# Side-chain replacements in a minibinder for a putative transcriptional regulator

The target was a putative DNA-binding transcriptional regulator from Gammaproteobacteria.

Target sequence: MQKELKVSENLKRFRKEKGWSLDKTALMTGVSKAMLGQIERGESSPTVAKLWQIATGLEVSFSSLISEHTDSDLVSLFRDANTLRDESLNEGFSVSVVFPFEPSLGFEVYELGLAEHYQHLSEPHNLGVMEHILCISGQMAVLFDGRWHELTQGQAVRFNAAQPHGYKNIGSEKAVFHDIIHYPEKWQRS

Starting binder sequence: SPLSGFTRAEREALEKALQDGYRYFDRIERDLEAEYAATGSEAVRRDLGQVREMMRLLVALYAELI

Backbone model:
Amino acid sequence: MQKELKVSENLKRFRKEKGWSLDKTALMTGVSKAMLGQIERGESSPTVAKLWQIATGLEVSFSSLISEHTDSDLVSLFRDANTLRDESLNEGFSVSVVFPFEPSLGFEVYELGLAEHYQHLSEPHNLGVMEHILCISGQMAVLFDGRWHELTQGQAVRFNAAQPHGYKNIGSEKAVFHDIIHYPEKWQRS
Amino acid sequence: SPLSGFTRAEREALEKALQDGYRYFDRIERDLEAEYAATGSEAVRRDLGQVREMMRLLVALYAELI
Repeated sequence: MQKELKVSENLKRFRKEKGWSLDKTALMTGVSKAMLGQIERGESSPTVAKLWQIATGLEVSFSSLISEHTDSDLVSLFRDANTLRDESLNEGFSVSVVFPFEPSLGFEVYELGLAEHYQHLSEPHNLGVMEHILCISGQMAVLFDGRWHELTQGQAVRFNAAQPHGYKNIGSEKAVFHDIIHYPEKWQRS
Repeated sequence: SPLSGFTRAEREALEKALQDGYRYFDRIERDLEAEYAATGSEAVRRDLGQVREMMRLLVALYAELI
């Protein structure tokens, strides 16, 4: 029932965004006008094959057609990184999720920590991903563009994360920083 | 890194699955926290612990993608 309601709402929304009538939508998707009308009114549960035809004709992803679109990103959310649990299984690298990724917002926020002498190296992200590193405390460096760039409290960098990158502690105390990872619109819709 | 053998498409699919999974369990955790605060139920406390352990495992994999 909830899944069928989401498809009903999403089909209507995507059709209206394109400015299409039910007749035009039937032409473009290969699904009959009668069937599309029943789906939009919540009177029919389309098969996976029908959903694929609809998604293809509308030029949207299958997942966007069946997913809830107005999620928790519309709700104010309080987070306190000082009380968030360390989600990492690595003793030298702590990870707390301040804000989980929300498709409609397009980013996620972590609080990360590096023990003395610890270095974390990451594989490139997909094309279009940007990282914002804000040093909260300690002394650290960020690898991008083939070089280590040093940061202390209050300093920040933004870099293209579709390259080899990393973070290391260059001081004698735990280094703490925030990482805001922004994904391109294409990622957000799929 | 343990993910260095994955193709770009495999890494993208994994990253999206981890994001979706974490967001799902994060919502469940909030619901369980509210229920525990209201009831003090030991069954809810146990369920909350299991959800949190799943979220820890998801983040451990996330760490490779940061």

All structures were computed, and every binding outcome was inferred from them rather than measured.

## The binder's helices and C-terminal end

In the first step, the binder replacement D26→Q was predicted to be detrimental to binding. D26, in helix 1, had rested against target P100, whereas the variant could not be placed reliably on the target. The shorter reach or negative charge of aspartate may therefore have mattered. The starting design was retained.

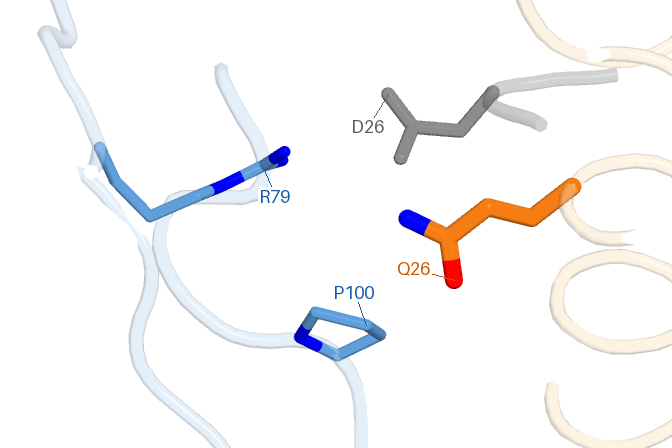
D26→Q near target R79 and P100, with the old side chain in gray, the new one in orange and target residues in blue. Dashes in these pictures mark polar contacts in a single prediction; some don't hold up in repeat predictions, and the text doesn't count them.

The Y24→I/L57→E variant was predicted to bind more strongly and became the best design so far. Y24 had lacked a stable partner, but I24 lay against target I66 and S67, plausibly suiting its compact, nonpolar shape. In helix 2, L57 had grazed target L89, and E57 made no persistent contact at this stage. The binder also shifted, bringing its R30 onto target L77 and its Y62 onto target V97 while losing contacts with target R85 and E87. Neither replacement could be credited alone.

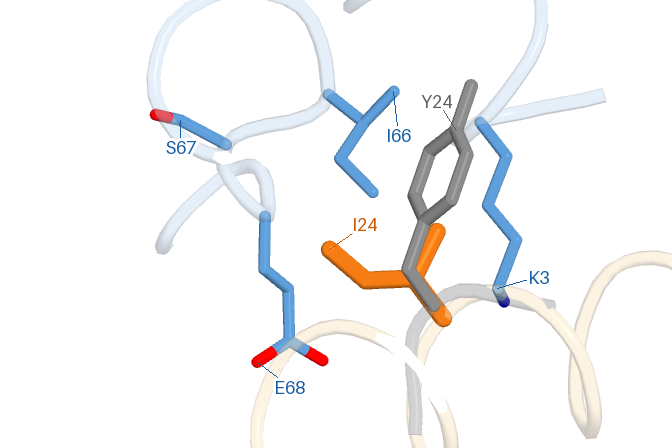
Y24→I near target K3, I66, S67 and E68, with the old binder superimposed on the new pose.

Once E15→R was made, the modelled interaction was strengthened, and the replacement was carried forward. E15 had touched target W187; R15 kept that contact, reached target Y183 and hydrogen-bonded to target H125. Arginine probably suited this site because it can lie along aromatic rings while donating hydrogen bonds. Elsewhere, binder R27 gained a salt bridge with target E102, although binder I66 lost backbone hydrogen bonds to target H125, H165 and Y167.

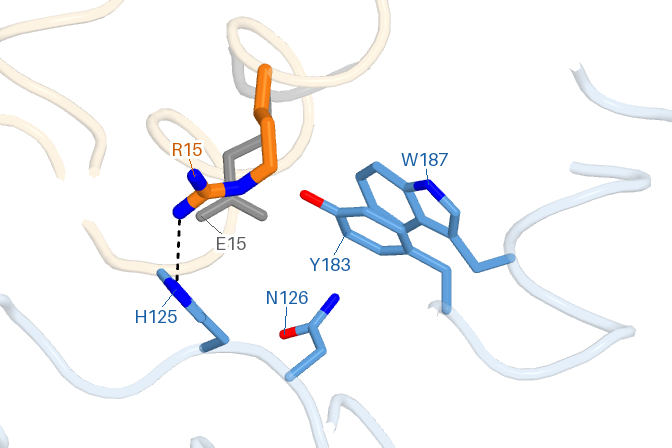
E15→R beside target H125, N126, Y183 and W187.

For predicted binding, A63→S/I66→D was severely detrimental and was discarded. Binder I66 had nestled among target V95, Y110, L112 and Y167, with a backbone hydrogen bond to target S122, while binder A63 had only brushed target F93, V95 and H120. The variant had no dependable binding position. Placing a charge in a largely nonpolar pocket was the likeliest cause, although the serine's contribution was not isolated.

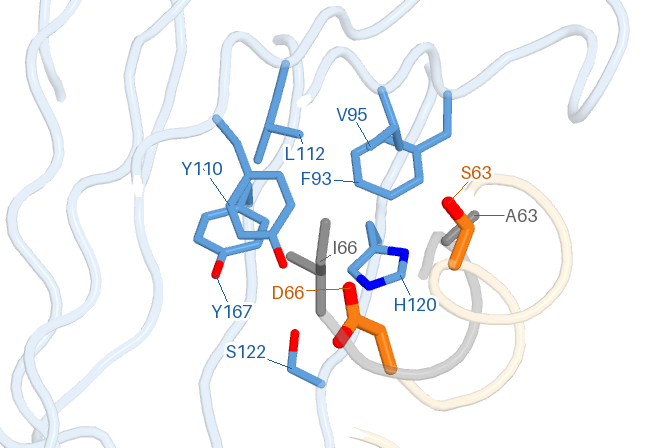
A63→S/I66→D, overlaid on the earlier design's pose, among target F93, V95, Y110, L112, H120, S122 and Y167.

## Along helix 1

The D31→R variant was expected to bind about as strongly as the best design so far and was not adopted. A like-charge approach to target E4 became a salt bridge, and helix 2 gained contacts with target M1 and L5. These apparently favorable changes did not explain the unchanged outcome.

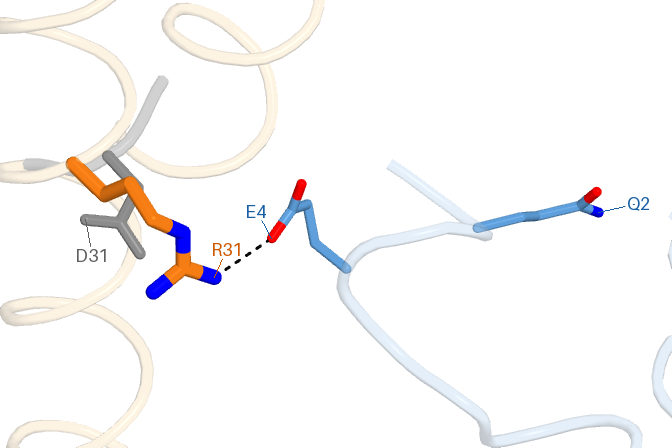
D31→R near target Q2 and E4.

With I28→Y, the computed interaction was essentially preserved. I28 had leaned on target E4 and L5, whereas tyrosine found no lasting partner. Binder F25 and M54 also lost contact with target F62 and V48, respectively. This packing therefore seemed dispensable, but without a gain I28 was kept.

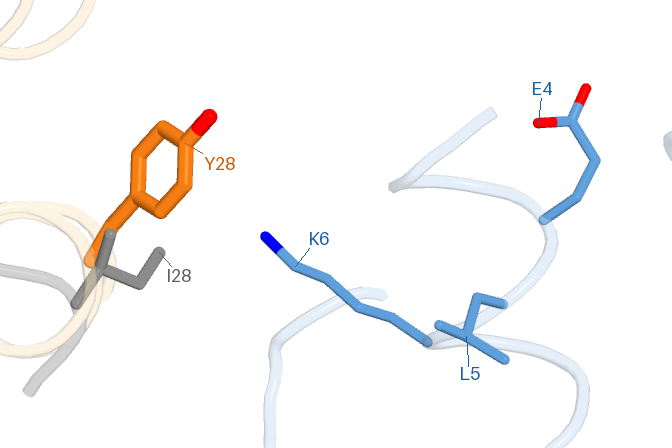
I28→Y beside target E4, L5 and K6.

As far as predicted binding went, Y22→I was neutral and was set aside. Tyrosine had spanned target V97 and P100, while isoleucine reached only V97. Elsewhere, hydrogen bonds to target Y183 and H125 appeared, while one to target E108 and some packing disappeared. A smaller nonpolar side chain apparently sufficed here.

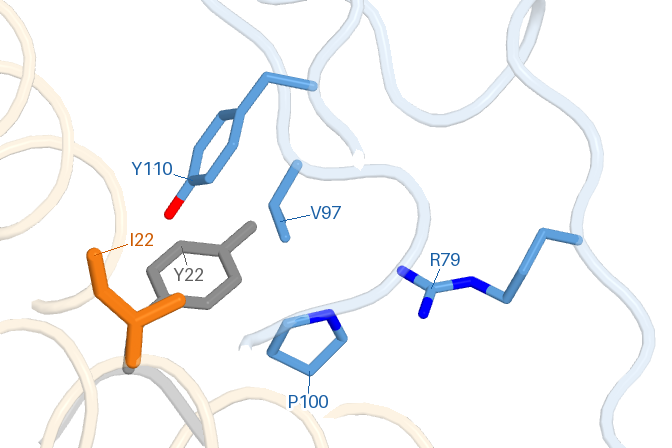
Y22→I among target R79, V97, P100 and Y110.

The L14→F/I24→V variant was predicted to bind about equally well and was not retained. Phenylalanine met target W52 as leucine had, and valine kept target S63 and I66 but no longer reached S67. Contacts with target E102 and V48 also lapsed. Both positions remained hydrophobic, which may explain the tolerance.

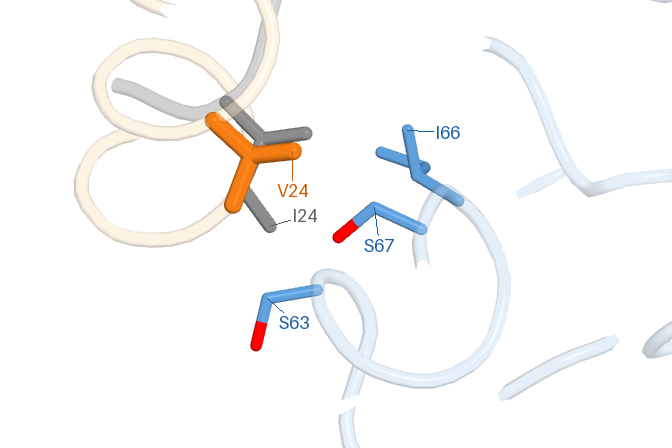
I24→V against target S63, I66 and S67.

## The target-facing surfaces of both helices

After R56→K/L58→F, the modelled interaction remained much as in the best design so far, which was kept. Position 56 stayed positive and exchanged target D86 for E87. F58 retained leucine's contact with target V48 and added target F62, which binder F25 lost, so packing may merely have been redistributed. Binder R27 also lost its salt bridge.

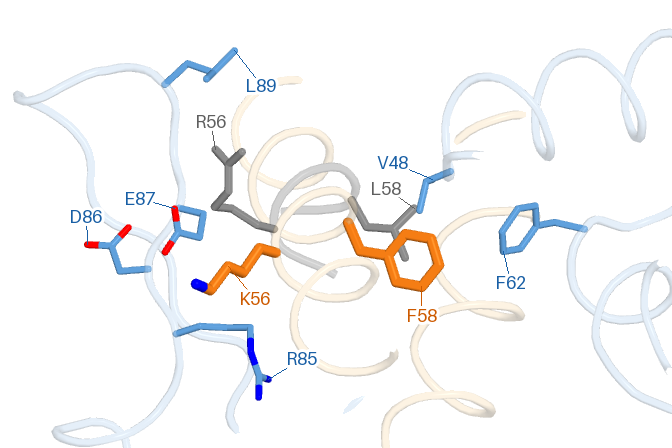
R56→K/L58→F with target V48, F62, R85, D86, E87 and L89.

In terms of predicted binding, Y22→K/I24→F was strongly detrimental and was rejected. K22 still touched target V97, but lost target P100 and brought a positive charge near target R79. Binder D26 lost both its salt bridge with that arginine and its contact with P100. F24 kept target I66 and S67 but not S63, and new polar contacts with target S190 and E102 did not compensate. Repulsion around target R79 was a plausible cause, though the bulkier F24 could also have contributed.

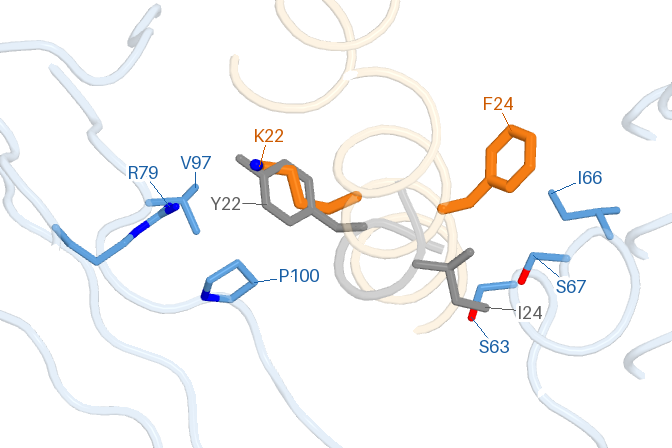
Y22→K/I24→F with target S63, I66, S67, R79, V97 and P100.

The A60→M variant had about the same computed binding strength and was not carried forward. Methionine settled against target L89, which alanine had scarcely reached, and binder R11 gained a salt bridge with target E123. Fuller packing at this site seemed to add little.

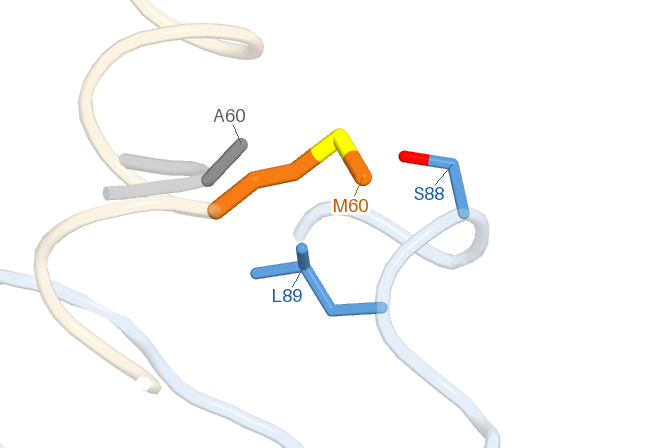
A60→M beside target S88 and L89.

Once L58→W was introduced, the predicted interaction was roughly unchanged, and leucine stayed. Both side chains contacted target V48. With tryptophan, however, binder E57 lost the packing and backbone hydrogen bond it had by then formed with V48, and binder L14 left target W52. The larger side chain brought no new partner.

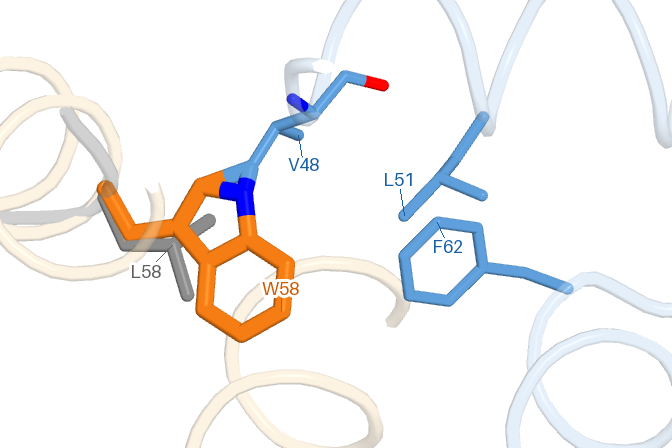
L58→W near target V48, L51 and F62.

The next step, M54→Q, was neutral for modelled binding and was not kept. Methionine had touched target V48, whereas the polar glutamine held no consistent contact. Interactions with target I66, E102 and the V48 backbone also disappeared. The contacts did not explain why these losses were tolerated.

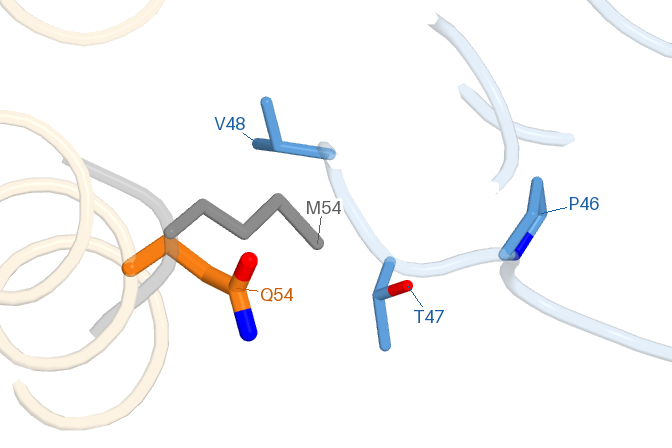
M54→Q near target P46, T47 and V48.

The F25→L variant was predicted to bind more strongly and became the best design so far. Phenylalanine had contacted target F62 and I66, and leucine kept only the latter, while binder Q50 and V51 gained packing against target L5. The smaller side chain may have let helix 2 settle closer to the target's N-terminal segment, making the benefit indirect.

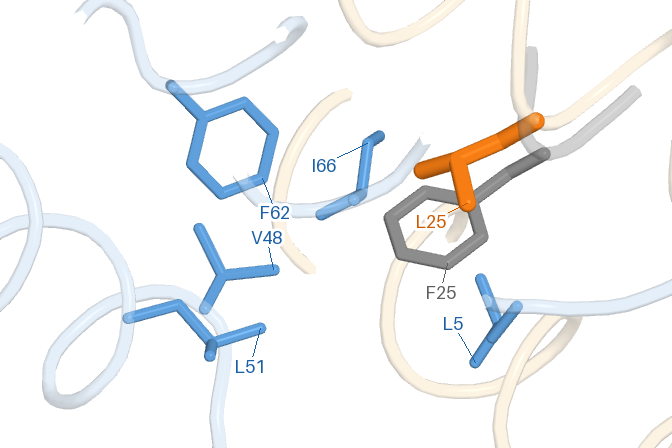
F25→L among target L5, V48, L51, F62 and I66.

With L18→V in place, the computed interaction was maintained at about the same level, and L18 was retained. Valine sat against target W52, which leucine had only skimmed. Either aliphatic side chain appeared adequate beside this ring.

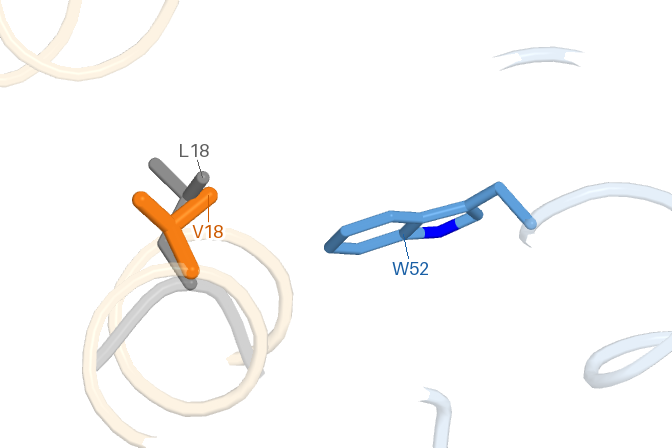
L18→V beside target W52.

For predicted binding, Y62→A was neutral and was not adopted. Tyrosine had covered target V97 and Y110, whereas alanine only just reached Y110. Binder Q19 meanwhile traded packing on target W187 for E108. Despite its contacts, the aromatic ring seemed not to be essential.

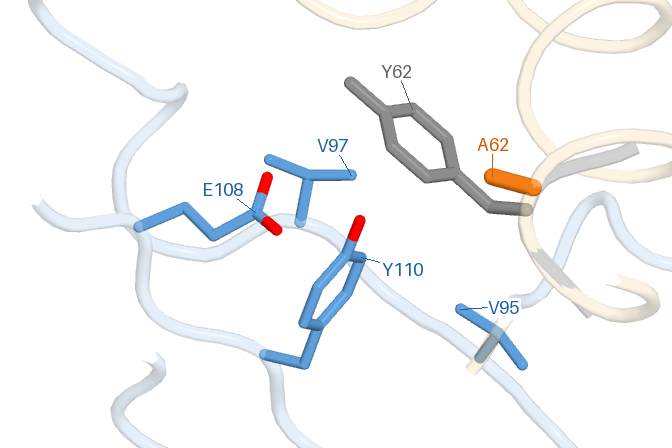
Y62→A among target V95, V97, E108 and Y110.

## The interface as a whole

The best design overall carried E15→R/Y24→I/F25→L/L57→E. It was predicted to bind far better than the starting design, and its interface was modelled with confidence.

Final binder sequence: SPLSGFTRAEREALRKALQDGYRILDRIERDLEAEYAATGSEAVRRDLGQVREMMRELVALYAELI

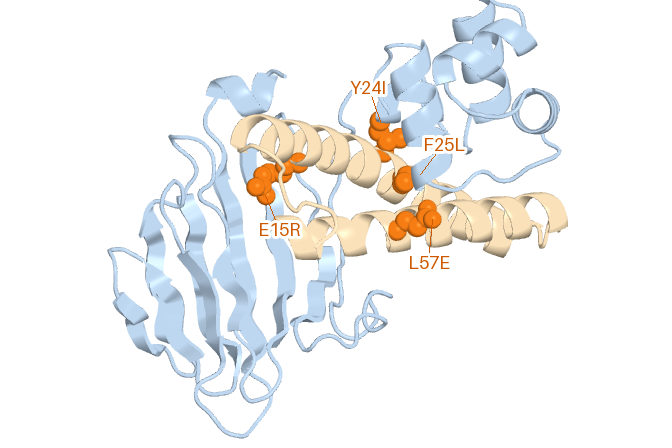
The final complex, with the target in pale blue, the binder in pale orange and side chains differing from the start as orange spheres.

Along binder helix 1, the predictions favored arginine at position 15, against target H125, Y183 and W187, and aspartate at 26, beside target R79 and P100. They favored leucine over phenylalanine at 25, and accepted isoleucine or valine at 24, both positions facing target I66. Binder E57 ultimately hydrogen-bonded to the backbone of target V48, but its benefit was seen only together with I24. At the C terminus, they favored keeping the hydrophobic binder I66 among target V95, Y110, L112 and Y167.

The changes to avoid were glutamine at binder position 26 and, on the less certain evidence of paired replacements, a negative charge at 66 or a positive one at 22, where tyrosine and isoleucine both served. Extra bulk at binder positions 14, 28, 58 or 60 and an added salt bridge at 31 brought no predicted advantage.